# Refining a minibinder against a MobA-like domain

The starting design is a 64-residue minibinder that lays two helices and an extended tail against its target, a bacterial MobA-like NTP transferase domain-containing protein.

Target sequence: MGKLKALLPFGGRTVIEQVIHNLLQVNLDGVAVVLGHRAPEIAAVLEPLPVRMVHNARYREGMTSSVQAALEQIVPIPEAYMLALVDQPHLGHEPAQHVLEAFTQTRQGLVIPTYQGKRGHPIVLSCKYRQEVLDLGPDQGLNLVTRGHPEDTLEVPLADEFILQDMDYPEDYEAVLKQWQQRMHAS

Starting design: MRLTDEELRALRETAEQFGRSLAEAIRRYLARRREWRRAHGGDDDDDAFPPAPIPAVVVVDDDQ

A model of the two together, with the target as the first chain:
């Protein structure tokens, strides 16, 4: 696959532009984008957008290193982070807004959306877990943190199955795009 | 709108960091503070030191 998933067309935007567009509608204080593989190509698309770019030189180590890069470079330390995936261009802003509102109201350390009992994204991670994430090894996933504090985790049941659905493979892109287009036309 | 000097300093830093105007940073912060007030009665808790910002972090490299 010669073309980056983030730069695939998604309606009148690229995938990454659509994800950012959705997040910019949420009452977040900002959007940071972590770039690694082929960063200059993605950065060119992001340049006119009101986002911060965070460069991760260790991107070959995987997703954990990208989250760690953001946590290291966003200073002063924020109250919390909403962790979002580029693979969810079809997810509207409403689920993210609900998760943020639940965090604002409860101040639970981890706020995680669910659909039919399954955890999805985006999630909110309190800064109190920042160092725990930074201490993860390259072989360790975020689930060690997000499943390690059940007493400080609020699961937010939502009706939107798209919080579970990612675009992992090329055939996912076509399915996701078709589903999103149908939702937009179902007015 | 009532912002302390400390809040304004923090919001300027947030706006600069995320490529937003100060006006937009203020608007979003105040929207969250209003939601907090609505949920909790809207009183003395709003006089506490304002919370640090909450940004989104978008990870692009998770596809392989």
């Amino acid at each position: 696959m010669g073309k980056l998933k983030a730069l695939l067309p998604f309606g009148g935007r690229t995938v990454i532009e659509q994800v950012i567009h959705n997040l910019l509608q949420v009452n977040l204080d900002g959007v940071a984008v972590v770039l690694g593989h082929r960063a200059p190509e993605i950065a060119a698309v992001l340049e006119p957008l009101p986002v911060r770019m965070v460069h991760n030189a260790r991107y070959r180590e995987g997703m954990t290193s990208s989250v760690q890069a953001a946590l290291e470079q966003i200073v002063p330390i924020p109250e919390a982070y909403m962790l979002a995936l580029v693979d969810q261009p079809h997810l509207g802003h409403e689920p993210a807004q609900h998760v943020l509102e639940a965090f604002t109201q409860t101040r639970q350390g981890l706020v995680i959306p669910t659909y039919q009992g399954k955890r999805g994204h985006p999630i909110v991670l309190s800064c109190k877990y920042r160092q725990e994430v930074l201490d993860l090894g390259p072989d360790q996933g975020l689930n060690l943190v997000t499943r390690g504090h059940p007493e400080d985790t609020l699961e937010v049941p939502l009706a939107d199955e798209f919080i579970l659905q990612d675009m992992d493979y090329p055939e996912d892109y076509e399915a996701v795009l078709k589903q999103w287009q149908q939702r937009m036309h179902a007015s | 709108m009532r912002l302390t000097d400390e809040e304004l300093r923090a919001l300027r830093e947030t706006a600069e960091q995320f490529g937003r105007s100060l006006a937009e940073a203020i608007r979003r912060y105040l929207a969250r503070r209003r939601e907090w007030r609505r949920a909790h009665g809207g009183d003395d808790d709003d006089d506490a030191f304002p919370p640090a910002p909450i940004p989104a972090v978008v990870v692009v490299d998770d596809d392989q």

Binder residues 53 to 59 run between two stretches of the target, Asp29 to Val34 and Glu79 to Val86, forming backbone hydrogen bonds on both sides. The first helix rests by the target's Arg52, and the second reaches its Thr104 and Gln105.

All structures and changes in binding here are computed, not measured. Each round makes substitutions in the working design, the best binder so far.

## Round 1

Gln17 to Thr and Phe18 to Met are together predicted to diminish binding. In the first helix, the shorter threonine trades a hydrogen bond with the target's Arg52 for one with its Val75 backbone, while methionine misses target Ala32, which the ring reached. Either loss could matter.

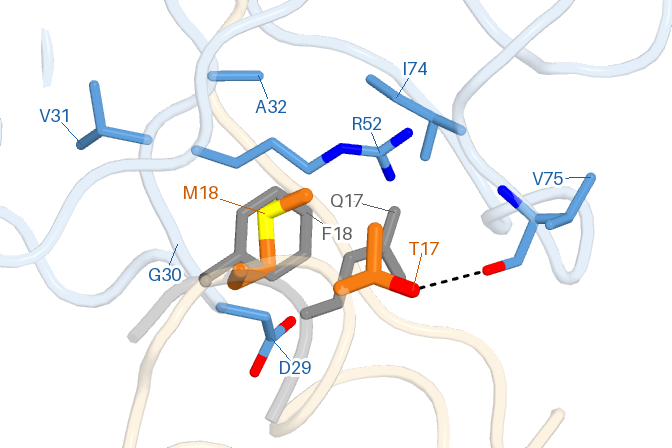
Gln17 to Thr and Phe18 to Met, with old side chains gray, new ones orange and target residues, including Ala32 and Arg52, blue. Each close-up shows one of several predicted models, with close polar atoms joined by dashes; the discussion ignores those that don't recur across predictions.

## Round 2

Ala52 to His with Pro53 to Lys leaves predicted binding about the same, and neither is kept. Histidine hydrogen-bonds to the target's Glu79, and lysine lies against its Pro78 instead of Asp29. The loop's backbone bond to Glu79 survives, which may explain the tolerance.

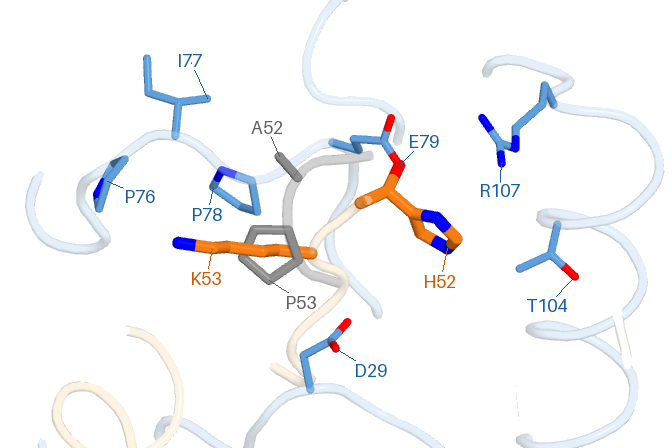
Ala52 to His and Pro53 to Lys beside target Asp29, Pro78 and Glu79.

## Round 3

Predicted binding diminishes with Tyr29 to Gln and Pro53 to Ser. Both positions lose touch with the target's Asp29, though the tyrosine only grazed it. The binder also shifts, separating its Gln17 from target Arg52, so the cost may arise away from the substitutions.

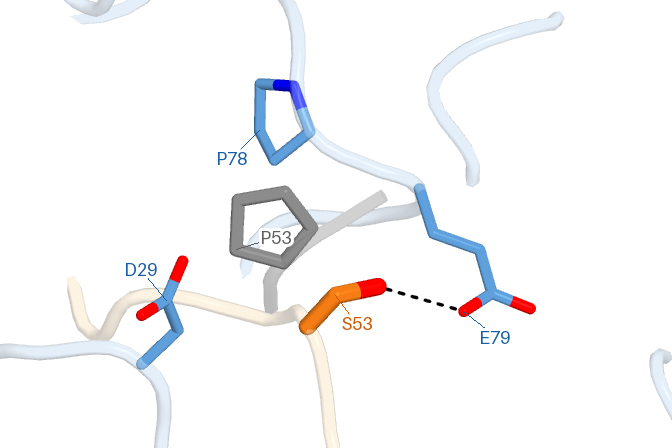
Pro53 to Ser with target Asp29, Pro78 and Glu79.

## Round 4

Glu35 to Val and Val57 to Ile are predicted to boost binding. On the second helix, Val35 replaces a hydrogen bond to the target's Gln105 with packing against it and Thr104. In the strand, Ile57 keeps its backbone bonds and adds Ile74 to its target neighbours Ala70, Tyr81 and Leu83. One extra carbon plausibly fills this hydrophobic pocket better, though either substitution could be responsible. Both enter the working design.

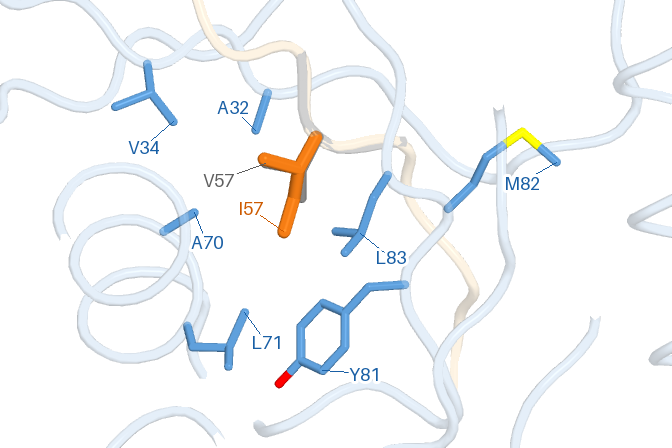
Val57 to Ile among target Ala70, Tyr81 and Leu83.

## Round 5

Pairing Ala39 to Leu with Ile57 to Val is predicted to diminish binding. Leucine meets the target's Gln105 just as alanine did, whereas valine no longer reaches its Ile74. A less completely filled pocket is the likelier cause.

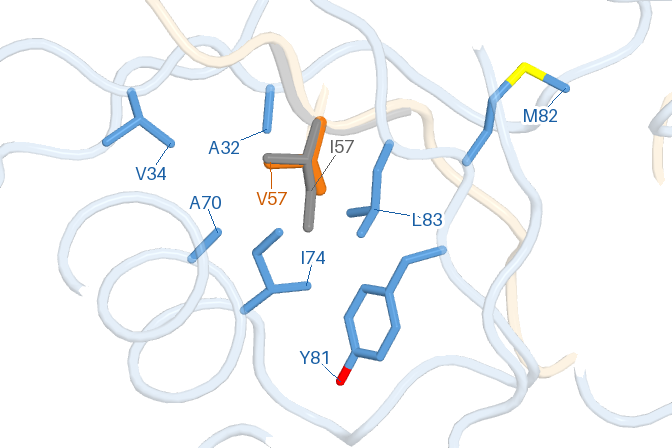
Ile57 to Val near target Ala70, Ile74 and Tyr81.

## Round 6

Thr14 to Val and Gln64 to Leu make little difference to predicted binding. Valine, similar in shape to threonine, still rests on the target's Asp29. The terminal leucine finds target Lys5, without evident benefit. The working design stands.

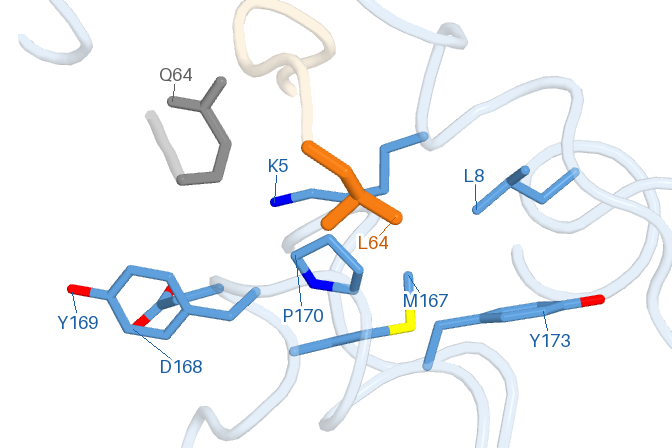
Gln64 to Leu near target Lys5 and Leu8, with the old binder overlaid on the new pose.

## Round 7

With Phe49 to Asn and Ile57 to Ala, predicted binding diminishes. The loop's Phe49 had only faint contacts to lose. Ala57, however, leaves the hydrophobic pocket and bonds to the backbone of target Gly30 and Ala32, previously the partners of binder Ala56. This suggests that the strand slips by one residue without a bulky anchor.

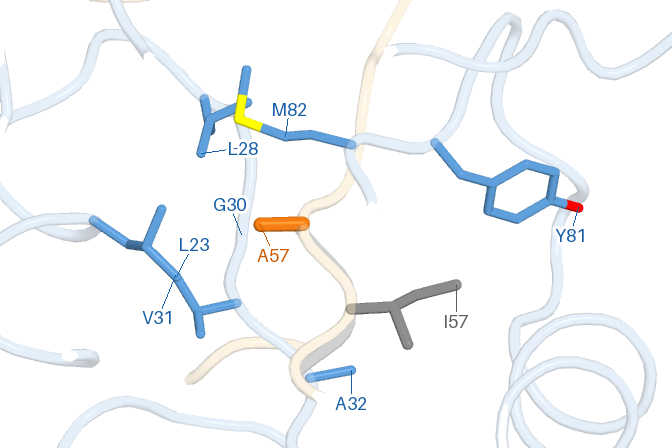
Ile57 to Ala with target Gly30, Ala32 and Tyr81.

## Round 8

Phe18 to Asn plus Arg32 to Asn is predicted to diminish binding. Position 18 gives up its packing on the target's Gly30, Val31 and Arg52. Position 32 loses a salt bridge to target Asp29, a hydrogen bond to Asn27 and contact with Leu100. Short, neutral asparagine seems a poor stand-in for a ring or a long, charged side chain.

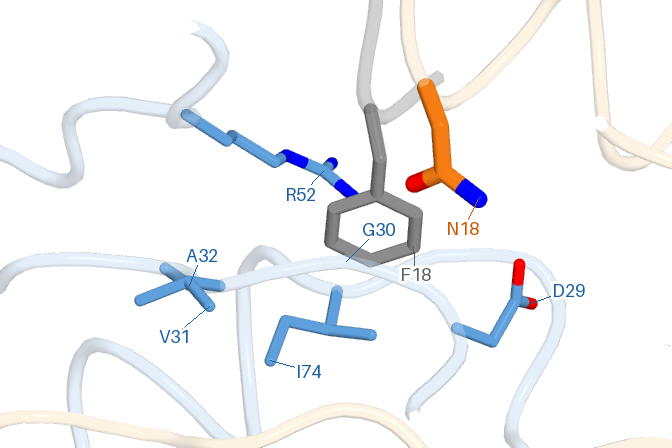
Phe18 to Asn beside target Gly30, Val31 and Arg52.

## Round 9

Changing Pro53 to Leu and Ile54 to Phe diminishes computed binding. Both loop positions keep their backbone bonds, and phenylalanine newly reaches the target's Leu28, Tyr81 and Val124, while some packing on its Asp29 and Glu79 disappears. The contacts give no clear explanation, but crowding by the ring or loss of proline's rigidity is possible.

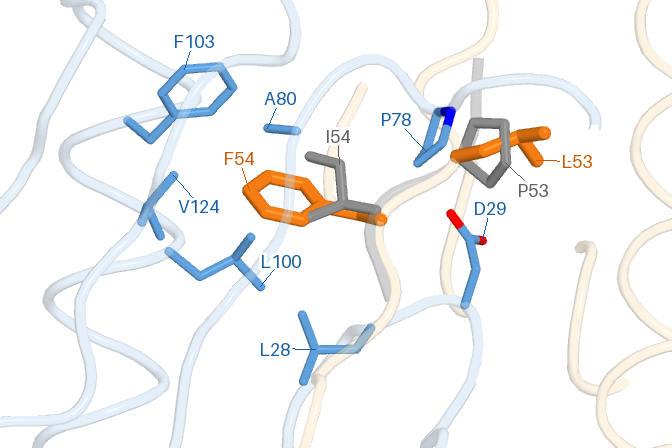
Pro53 to Leu and Ile54 to Phe among target Pro78, Leu100 and Phe103.

## Round 10

Phe49 to Ile and Pro55 to Ser are predicted to diminish binding sharply. The binder's backbone gains hydrogen bonds to the target's Arg107 and Ala80, but position 55 stops packing against target Pro78. Proline restricts backbone motion, and that stiffness just before the strand may be worth more than the added bonds.

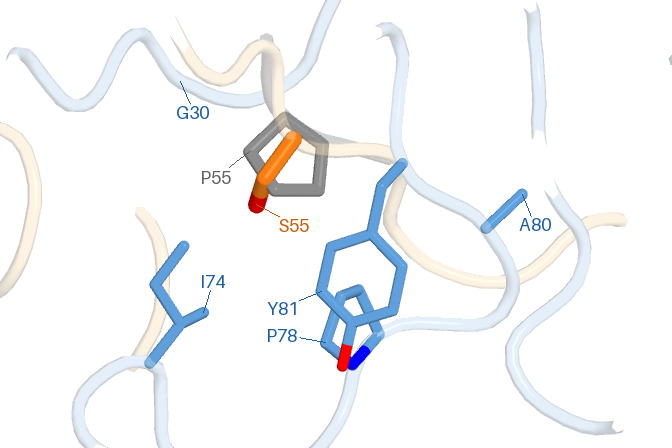
Pro55 to Ser near target Pro78, Ala80 and Tyr81.

## Round 11

Arg28 to Thr is predicted to boost binding. From the second helix, arginine hydrogen-bonded to the backbone of the target's Leu24, Val26 and Leu28; threonine simply nestles against its Asn27 and Leu28. A compact residue may sit here more easily than a long, charged one that must shed water and lose mobility. Thr28 is carried forward.

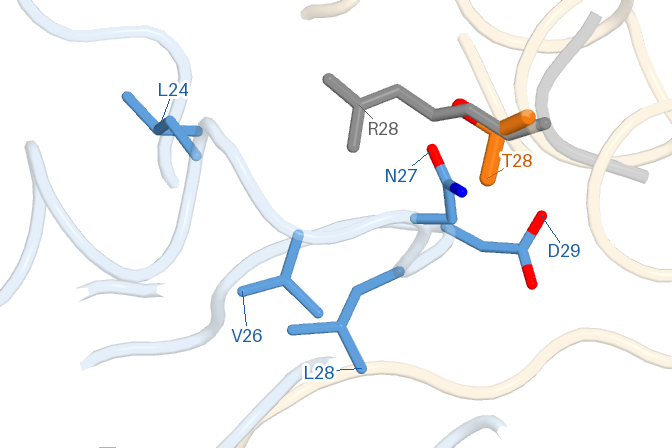
Arg28 to Thr beside target Leu24, Val26, Asn27 and Leu28.

## Round 12

Arg20 to Val greatly diminishes predicted binding. From the loop between the helices, arginine bonded to the backbone of the target's Leu28 and lay against its Asp29. Valine makes no lasting contact, suggesting that this position needs reach and a hydrogen-bond donor.

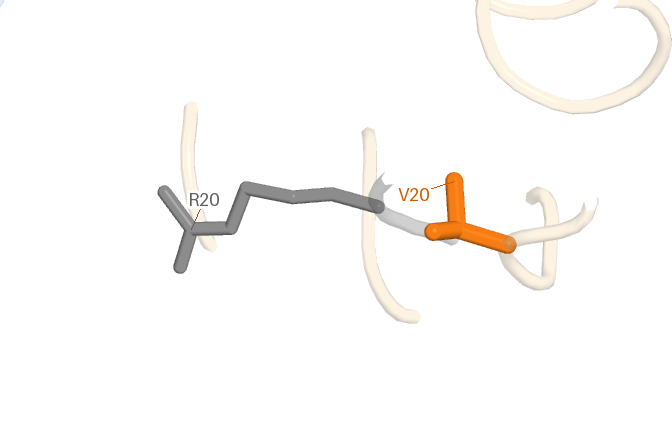
Arg20 to Val, with the old binder overlaid on the new pose and no target residue near enough to draw.

## Round 13

Gly19 to Asn and Ala48 to Asp bring a predicted boost in binding. Glycine only brushed the target's Pro50, whereas asparagine packs against it and hydrogen-bonds to the neighbouring Leu49 backbone. Binder Gln17 and Thr28 also gain bonds to the target's backbone. Position 48 has no persistent contact before or after, so Asn19 is the likelier contributor. Both join the working design.

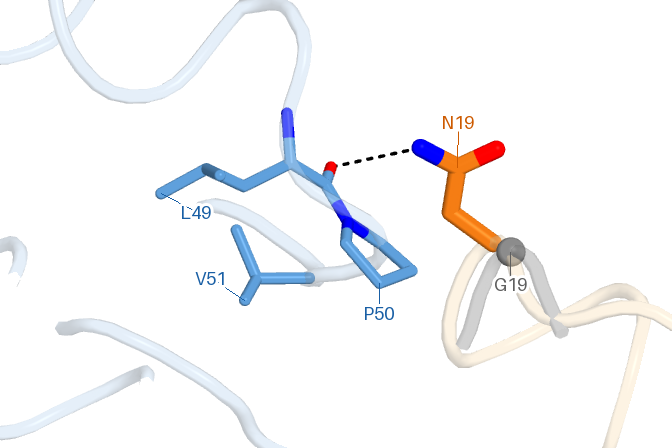
Gly19 to Asn with target Leu49, Pro50 and Val51.

## Round 14

Thr28 to Arg with Asp47 to Arg is predicted to diminish binding greatly. Arg28 loses threonine's hold on the target's Asn27 and Leu28, the pose moves, and binder Gln17 parts from target Arg52 and Val75. Neither residue at position 47 engages the target, which points toward position 28.

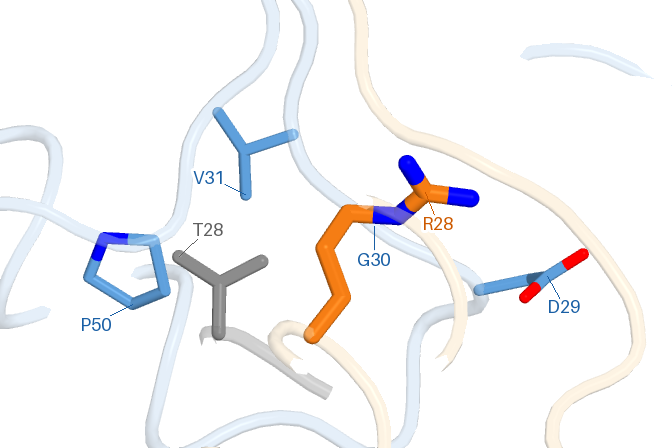
Thr28 to Arg near target Asp29, Gly30 and Pro50, with the old binder overlaid on the new pose.

## Round 15

Combining Thr28 to Arg and Ile57 to Val steeply diminishes predicted binding. Arginine forms a salt bridge with the target's Asp29, but the binder shifts and its Gln17 again loses its partners. Valine also drops contact with target Ile74 and Tyr81. The new charge pair apparently cannot compensate.

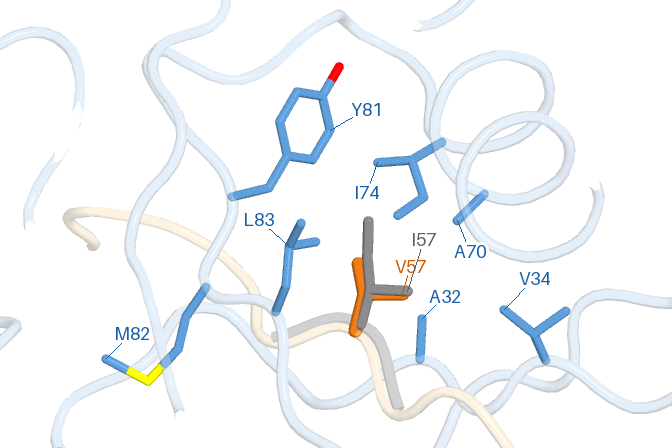
Ile57 to Val among target Ile74, Tyr81 and Leu83.

## Round 16

For Ala39 to Glu and Ile57 to Ala, the prediction is greatly diminished binding. No reliable pose emerges, so the new contacts are unknown. Losing the strand's hydrophobic anchor would fit round 7, but a charge near the target's Gln105 could also contribute.

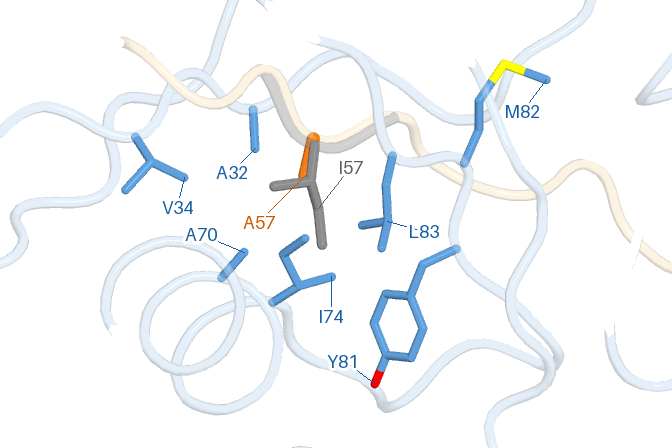
Ile57 to Ala with target Ala70, Ile74 and Tyr81.

## Round 17

Predicted binding holds roughly steady after Gln17 to Tyr and Ala23 to Pro. Tyrosine exchanges hydrogen bonds with the target's Arg52 and Val75 for one with its Gln73 backbone, and lies against Arg52, Ile74 and Val75, perhaps an even trade. Position 23 stays off the interface. Neither substitution is adopted.

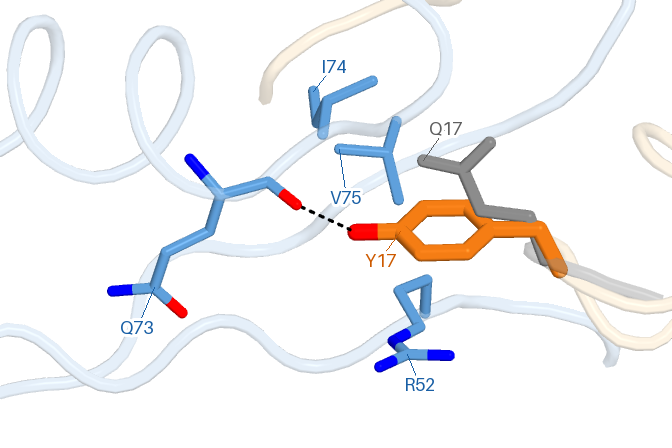
Gln17 to Tyr beside target Arg52, Gln73, Ile74 and Val75.

## Round 18

Thr28 to Arg alone is predicted to diminish binding sharply. Arginine only skims the target's Gly30, failing to recover its original bonds, and the displaced binder again loses its Gln17 contacts. This substitution could therefore account for rounds 14 and 15 by itself.

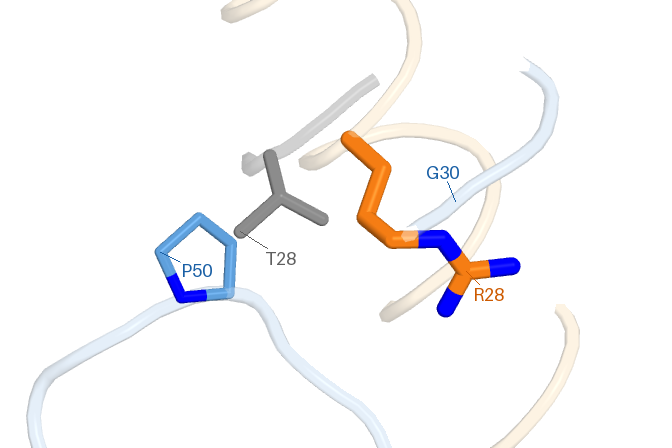
Thr28 to Arg near target Gly30 and Pro50, with the old binder overlaid on the new pose.

## The final design

The best design is the one from round 13, predicted to bind far better than the start, with a confidently modelled interface. It carries Gly19 to Asn, Arg28 to Thr, Glu35 to Val, Ala48 to Asp and Val57 to Ile.

Final sequence: MRLTDEELRALRETAEQFNRSLAEAIRTYLARRRVWRRAHGGDDDDDDFPPAPIPAIVVVDDDQ

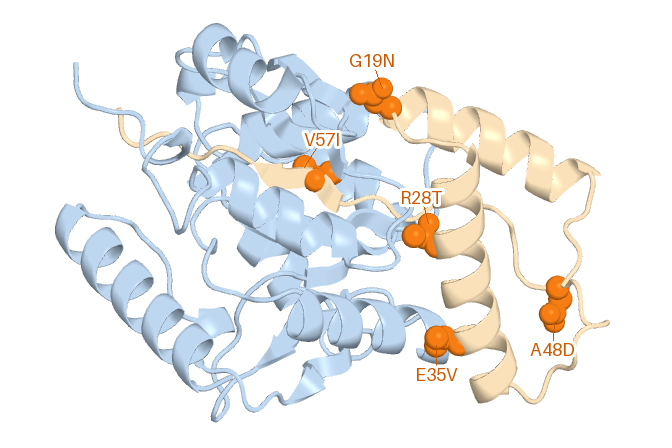
The final complex, with the target pale blue, the binder pale orange and side chains that differ from the start as orange spheres.

## What this target wants

The predictions favor a binder whose residues 53 to 59 pair with the target's backbone, with isoleucine at 57 filling the hydrophobic pocket. Pro55 and Ile54 appear worth preserving, although all three positions were changed only alongside others.

Around the helices, they favor compact threonine at 28 and long, hydrogen-bonding arginine at 20, the two preferences tested singly. Paired substitutions also support an aromatic ring at 18, asparagine at 19, valine at 35 and arginine at 32 facing the target's Asp29. Position 17 accepts glutamine or tyrosine against target Arg52.

The predictions argue against arginine at 28, valine at 20, smaller side chains at 57 and serine at 55. Added contacts alone are a poor guide: several designs gain them yet lose predicted binding, particularly when the binder's Gln17 is pulled away from the target.